# Fitting a helical minibinder to a DUF6894 domain

The surface covered by the binder spanned a helix of the target and the strands and loops beside it. Hydrophobic side chains and small residues lay near its middle, with charged groups around them. The target was a DUF6894 domain-containing protein from Methylobacteriaceae, and the binder was a 68-residue miniprotein. All structures and binding outcomes here were predicted by computation, not measured in an assay.

Target sequence: MPRFYIDTHDHISVVDEDGYDLPNEAAVRALVQRSLVGMAAEAALARSASRIRADVRDETGQRVMSATVSVAIEWAEEAGDGNGVLE

Starting binder: EEIDEELAGLIMRFMMQHMYKRLRKALEEEAEEAEDEEEEEEVIEEFIEYLLRVALRYYEYFLAILLQ

This is the structural model for those sequences.
Amino acid sequence: MPRFYIDTHDHISVVDEDGYDLPNEAAVRALVQRSLVGMAAEAALARSASRIRADVRDETGQRVMSATVSVAIEWAEEAGDGNGVLE
Amino acid sequence: EEIDEELAGLIMRFMMQHMYKRLRKALEEEAEEAEDEEEEEEVIEEFIEYLLRVALRYYEYFLAILLQ
Repeated sequence: MPRFYIDTHDHISVVDEDGYDLPNEAAVRALVQRSLVGMAAEAALARSASRIRADVRDETGQRVMSATVSVAIEWAEEAGDGNGVLE
Repeated sequence: EEIDEELAGLIMRFMMQHMYKRLRKALEEEAEEAEDEEEEEEVIEEFIEYLLRVALRYYEYFLAILLQ
């Protein structure tokens, strides 16, 4: 069974060192697509900016697929953004 | 469905591993920048609460796709 390594990138990059044994690229796409959607939905509900990219590598280390999800919510006046001094 | 159950488990693993590694790195950076023990404790408590909230939402997502 092929093994795929799925790295994720938002503000922090996470390199997958363990990998996933999946029968084909369609299974990889389903895993990545559903996962990114869930992660982006949670981030959007928490009112954080969400852009998450997943890069899939095969066992040779070559990228075979890339997927990105983005959720942007912008109010007429962005709540909590108008000050920018908090941190 | 069996296919959905197996895939749902992999989805949960993927989402939780990403969240865990991201939060661990952020916690280490925030705690290192804390000026005293009280501030460090507050940072840790906030990250634990955030971790639990995200885990609950991921679990709800997992149930939703499993029960479909």

The binder's first helix ran from target L31 and S35, past Y20 and M39, to the loop bearing D10 and I12. Its second helix met target R34, G38 and E42. Each variant was made from the working design, the best binder up to that point, and compared with it.

## 1. L7Y+V54Y+Y58L+Y61F

L7Y+V54Y+Y58L+Y61F gave a worse predicted binder. Binder L7 had rested on target A30 and L31, and binder V54 and Y58 on target E42. Y61F removed the hydroxyl that could bond to the backbone of target R34. The variant could not be placed reliably, and no single edit could be blamed.

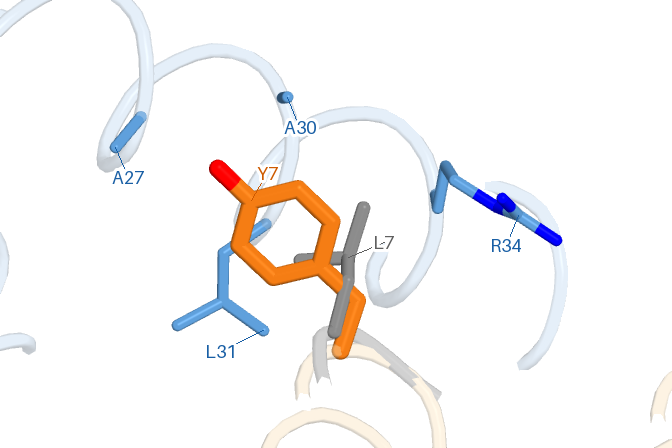
L7Y beside target A27, A30, L31 and R34, with the old side chain gray, the new one orange and target residues blue. Dashes in these pictures mark polar contacts in a single prediction; the description keeps to bonds found in a majority of the models.

## 2. F14Q+R22V+V54R+Y58F

Following F14Q+R22V+V54R+Y58F, the target was predicted to be bound far worse than by the working design. Binder F14 had covered a largely hydrophobic patch including target I6, Y20 and M39, while binder R22 had formed a salt bridge with target D10. Polar glutamine may have suited that patch poorly, but no dependable structure emerged.

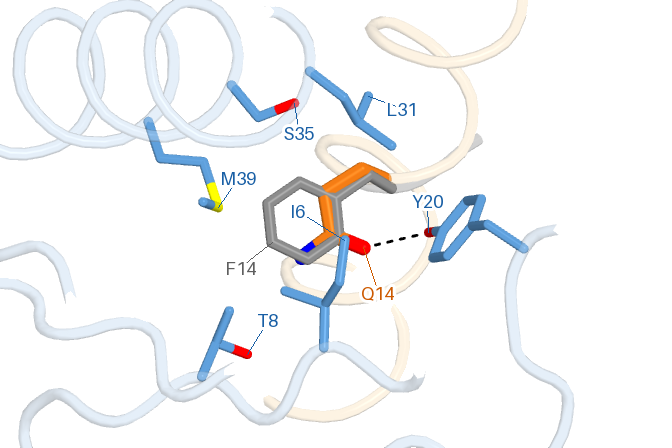
F14Q among target I6, T8, Y20, S35 and M39.

## 3. I11P+R13Y+R22H+R57L

With I11P+R13Y+R22H+R57L in place, predicted engagement was far worse. Proline lacks a backbone amide hydrogen and may have disturbed the first helix where I11 had met target L31, R34 and S35. The arginines paired with target D10 and E42 also went. The binder's new position was uncertain.

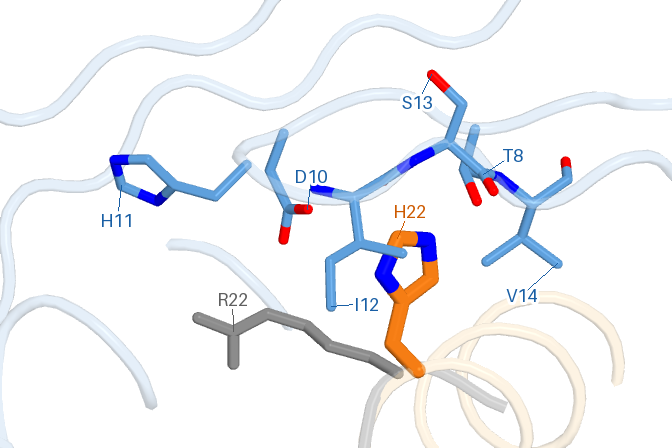
R22H near target D10, H11 and I12, with the variant laid onto the earlier design's pose.

## 4. M15A+V43I+E45R+Y58M

With M15A+V43I+E45R+Y58M, the binder's modelled hold was about unchanged, and the edits were not kept. Binder A15 still touched target S35 and M39 but no longer G38, which binder M58 now reached. Binder M19 also settled against target M39, so neighbours may have compensated for the smaller side chain. Binder positions 43 and 45 made no lasting contact.

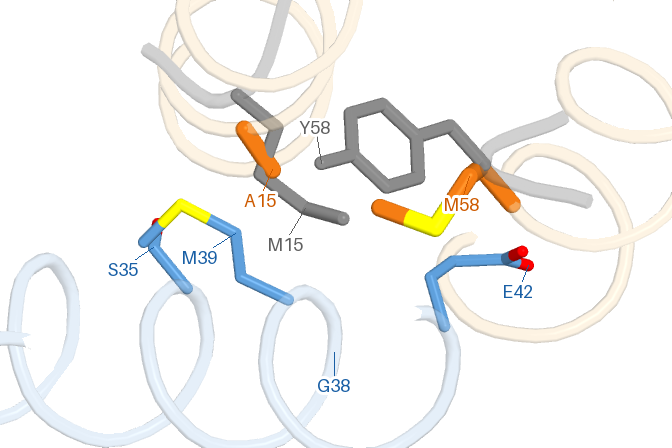
M15A+Y58M beside target S35, G38, M39 and E42.

## 5. M15V+K21Y+Y61H+I65Q

Carrying M15V+K21Y+Y61H+I65Q, the binder was expected to be weaker than the working design. Binder M15 had lain along target S35, G38 and M39, and binder K21 on target V14. Valine branches close to the backbone and may have fitted less easily than methionine, though the complex was too uncertain to show this.

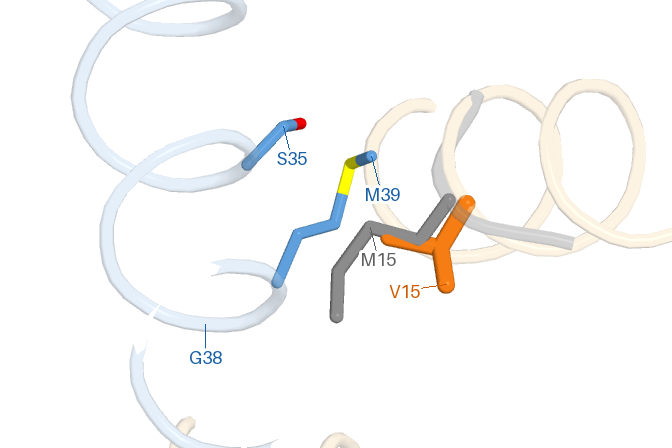
M15V facing target S35, G38 and M39.

## 6. F14L

F14L gave a far better predicted binder, which became the working design. Leucine retained contact with target I6, Y20 and S35 but gave up T8 and M39. Binder L10 gained packing against target Y20, and binder H18 against target H9 and D10, although binder Q17 lost its hydrogen bond to target Y20. A smaller, still hydrophobic side chain apparently let the first helix seat better on either side.

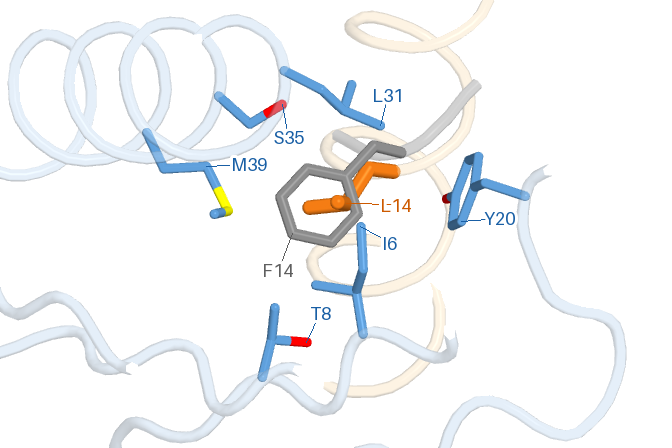
F14L among target I6, T8, Y20, S35 and M39.

## 7. E1Y+M15S+H18W+R57Y

Following E1Y+M15S+H18W+R57Y, computed binding was far worse, with no trustworthy arrangement of the complex. Binder H18 had hydrogen-bonded to target T8 and D10 while nestling against I12, V14 and M39. Tryptophan was plausibly too large for this site, though polar serine at binder position 15 could also have contributed.

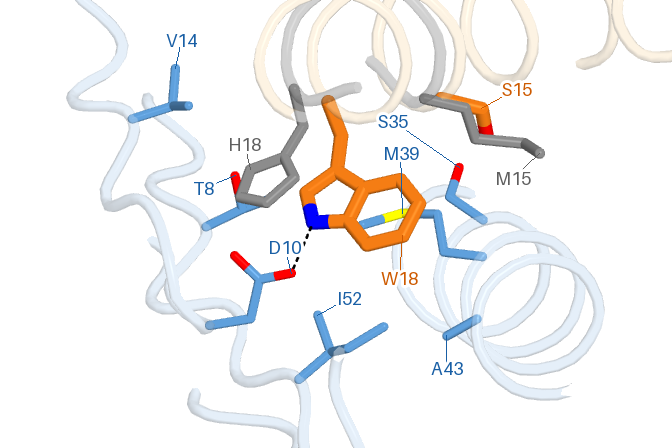
H18W+M15S near target T8, D10, V14, S35 and M39.

## 8. I3V+R13A+L14H+Y61W

With I3V+R13A+L14H+Y61W in place, the target was engaged far worse in the prediction. Binder H14 formed hydrogen bonds to target T8 and Y20, but binder H18 lost its own bond to target T8. Binder A13 and W61 lost steady contact, including the backbone bonds to target G19 and R34. The new polar contacts apparently did not repay these losses.

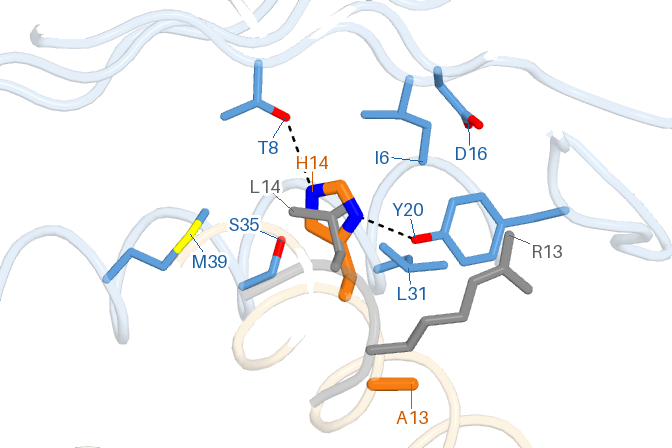
L14H+R13A near target I6, T8, Y20 and S35.

## 9. R13K+R22M+A26D+I65L

With R13K+R22M+A26D+I65L, the predicted hold tightened, and all four edits joined F14L in the working design. Binder K13 gave up the backbone bond to target G19. Binder M22 lost the salt bridge to target D10 but stayed against H11 and I12, and binder D26 only grazed target H11. On the binder's second helix, L65 packed against target R34, and R57 traded packing for a salt bridge with target E42. These gains may have outweighed the losses, but no edit was isolated.

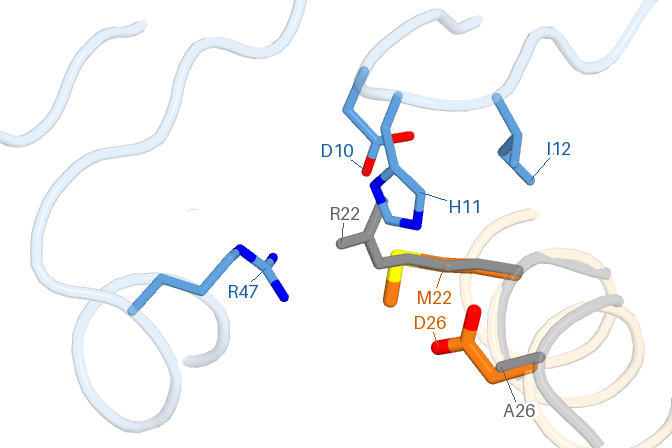
R22M+A26D beside target D10, H11, I12 and R47.

## 10. Q17K

Carrying Q17K, the binder was predicted to be about as strong as the working design, which was retained. Glutamine had only brushed target Y20, whereas lysine lay on target V14 and formed a salt bridge with D16. Such pairs often gain little, because both charges must shed water to meet.

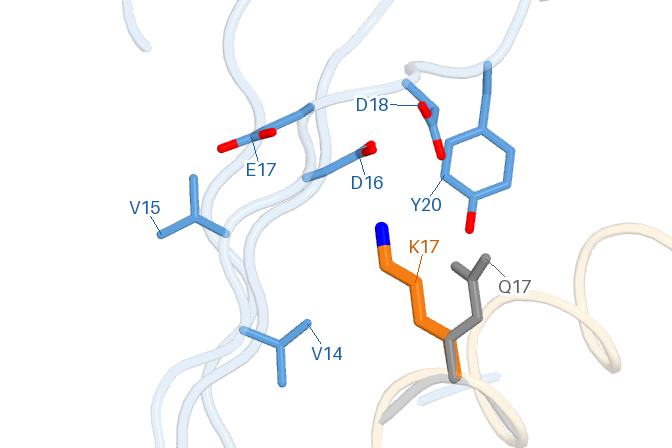
Q17K near target V14, D16 and Y20.

## 11. L10Y+L14V+R57Y+Y58H

L10Y+L14V+R57Y+Y58H gave a far worse binder in the model. Binder Y10 and V14 both contacted target Y20 and L31. Binder H58 hydrogen-bonded to target E42, but R57Y removed the salt bridge there. Binder Y61 lost its bond to target R34, and binder L65 its packing there, suggesting a poorly seated second helix.

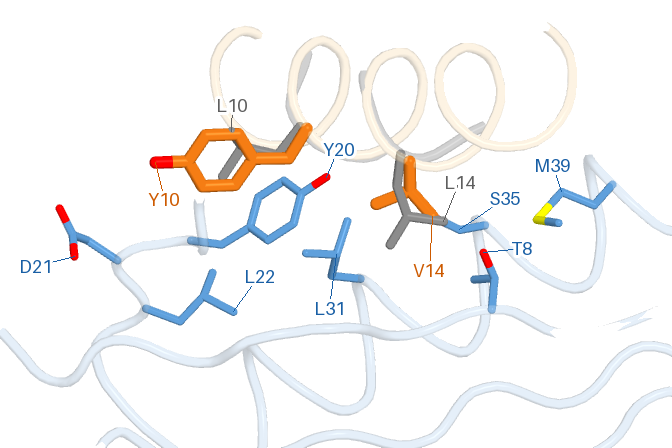
L14V+L10Y near target Y20, L22, L31 and S35.

## 12. E30D

Following E30D, the target was expected to be bound about as well as before, and the edit was not carried forward. It shortened a first-helix side chain while preserving its charge, and neither residue made lasting contact with the target.

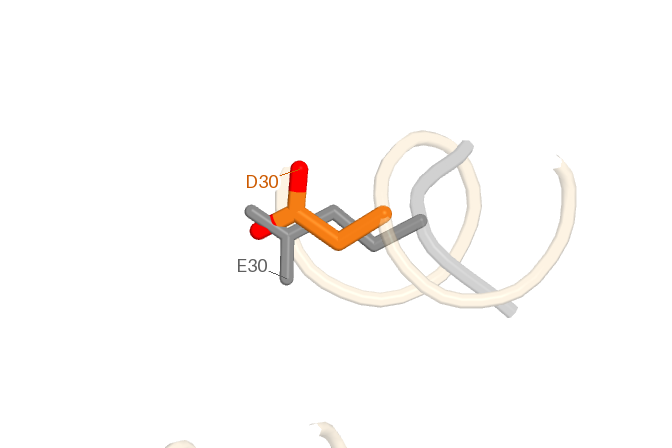
E30D, with no target residue close enough to be drawn.

## 13. E1F+H18N+V54D+Y61D

With E1F+H18N+V54D+Y61D in place, modelled engagement was far worse, and the binder had no well-defined position. V54D put a negative charge where valine had touched target E42, inviting repulsion. The variant also lost the rings of binder H18 and Y61, which had each combined packing with hydrogen bonding. Any of these changes could have mattered.

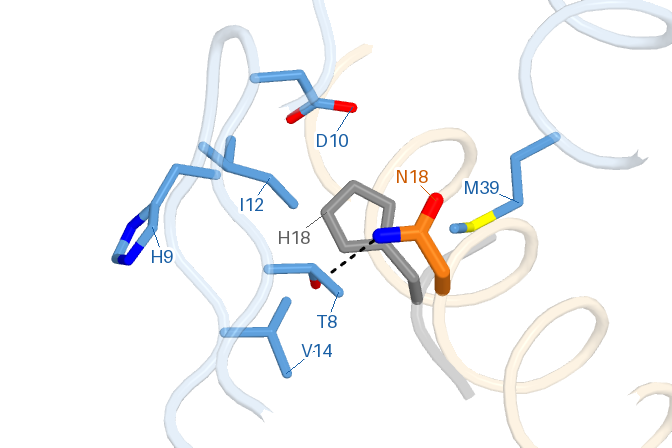
H18N among target T8, H9, D10, I12, V14 and M39.

## 14. M15F

With M15F, the computed hold loosened greatly. Phenylalanine kept contact with target G38 and M39 but exchanged S35 for E42. Binder Y58 came away from target E42, while binder Y61 lost its bond to target R34 and its packing on G38. The rigid ring probably crowded the second helix away from the target.

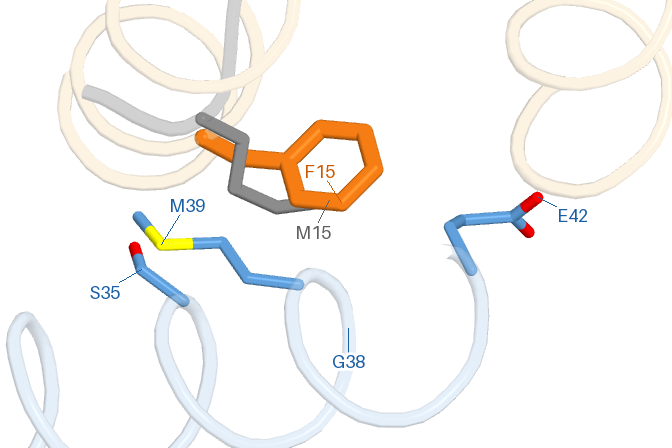
M15F beside target S35, G38, M39 and E42.

## 15. L10Q

Carrying L10Q, the binder was predicted to be little different, so leucine stayed. Glutamine preserved the packing against target Y20 and L31 and added a hydrogen bond to the backbone of D21. The site appeared to accept a polar tip without rewarding it.

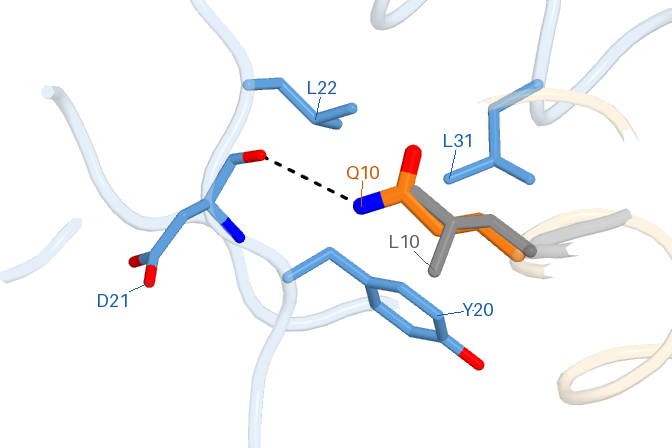
L10Q beside target Y20, D21, L22 and L31.

## 16. M15I

M15I gave a far worse predicted binder. Isoleucine touched target S35, G38 and M39 just as methionine had. Yet binder Y61 again lost its bond to target R34 and its contact with G38, and binder R57 left target L45. Branching near the backbone may have prevented the close approach that flexible methionine allowed.

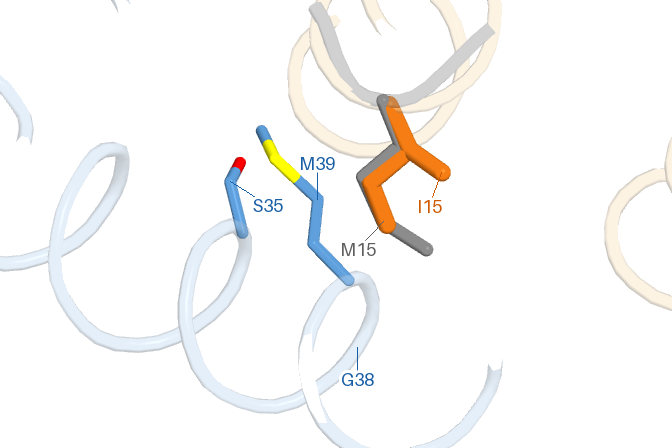
M15I facing target S35, G38 and M39.

## 17. I3V+K13R+M22R+Y58M

Following I3V+K13R+M22R+Y58M, predicted binding was about equal to that of the working design, which stood. The restored arginines recovered the bond to target G19 and the salt bridge to D10. Binder V3 still met target R34, while binder M58 made no stable contact. The result suggested that binder K13 and M22 were not essential to the gain in variant 9, though the accompanying edits left this open.

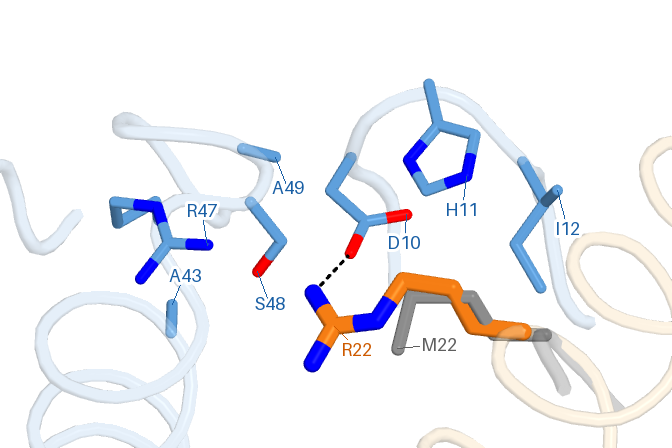
M22R near target D10, H11, I12 and R47.

## The final design

The best design was variant 9, carrying R13K+F14L+R22M+A26D+I65L relative to the start. It was predicted to bind far better than the starting binder, through a confidently modelled interface.

Final binder: EEIDEELAGLIMKLMMQHMYKMLRKDLEEEAEEAEDEEEEEEVIEEFIEYLLRVALRYYEYFLALLLQ

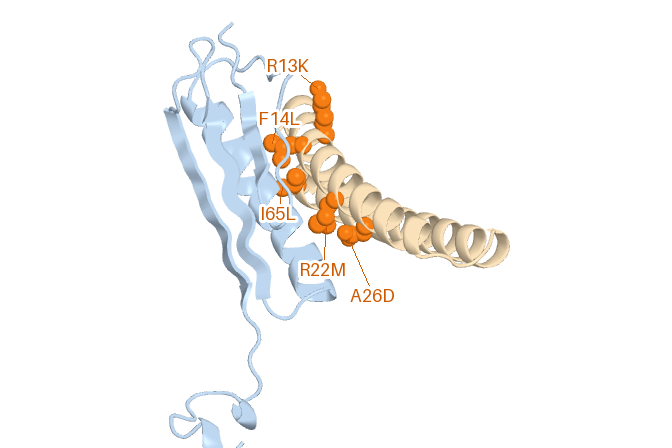
The final complex, with the target pale blue, the binder pale orange and side chains differing from the start as orange spheres.

## What this target wants from a binder

The predictions favored a hydrophobic stripe on the binder's first helix, formed by L7, L10, I11, L14 and M15, although position 10 tolerated glutamine. The clearest evidence concerned shape. Leucine at 14 suited target I6, Y20 and S35 far better than phenylalanine. Position 15, over target G38 and M39, favored unbranched methionine, with alanine tolerated in one combination.

Around this stripe, the favored models had binder H18 bonded to target T8 and D10, binder R57 paired with target E42, and binder Y61 bonded to the backbone of target R34. These positions were edited only in combinations, but every such variant fared worse.

The predictions argued against aromatic or beta-branched residues at binder position 15. Less certainly, they disfavored polar residues or valine at 14, proline within the first helix, and an acid facing target E42. An extra hydrogen bond or salt bridge did not by itself improve predicted binding, and keeping both helices closely seated appeared to matter more.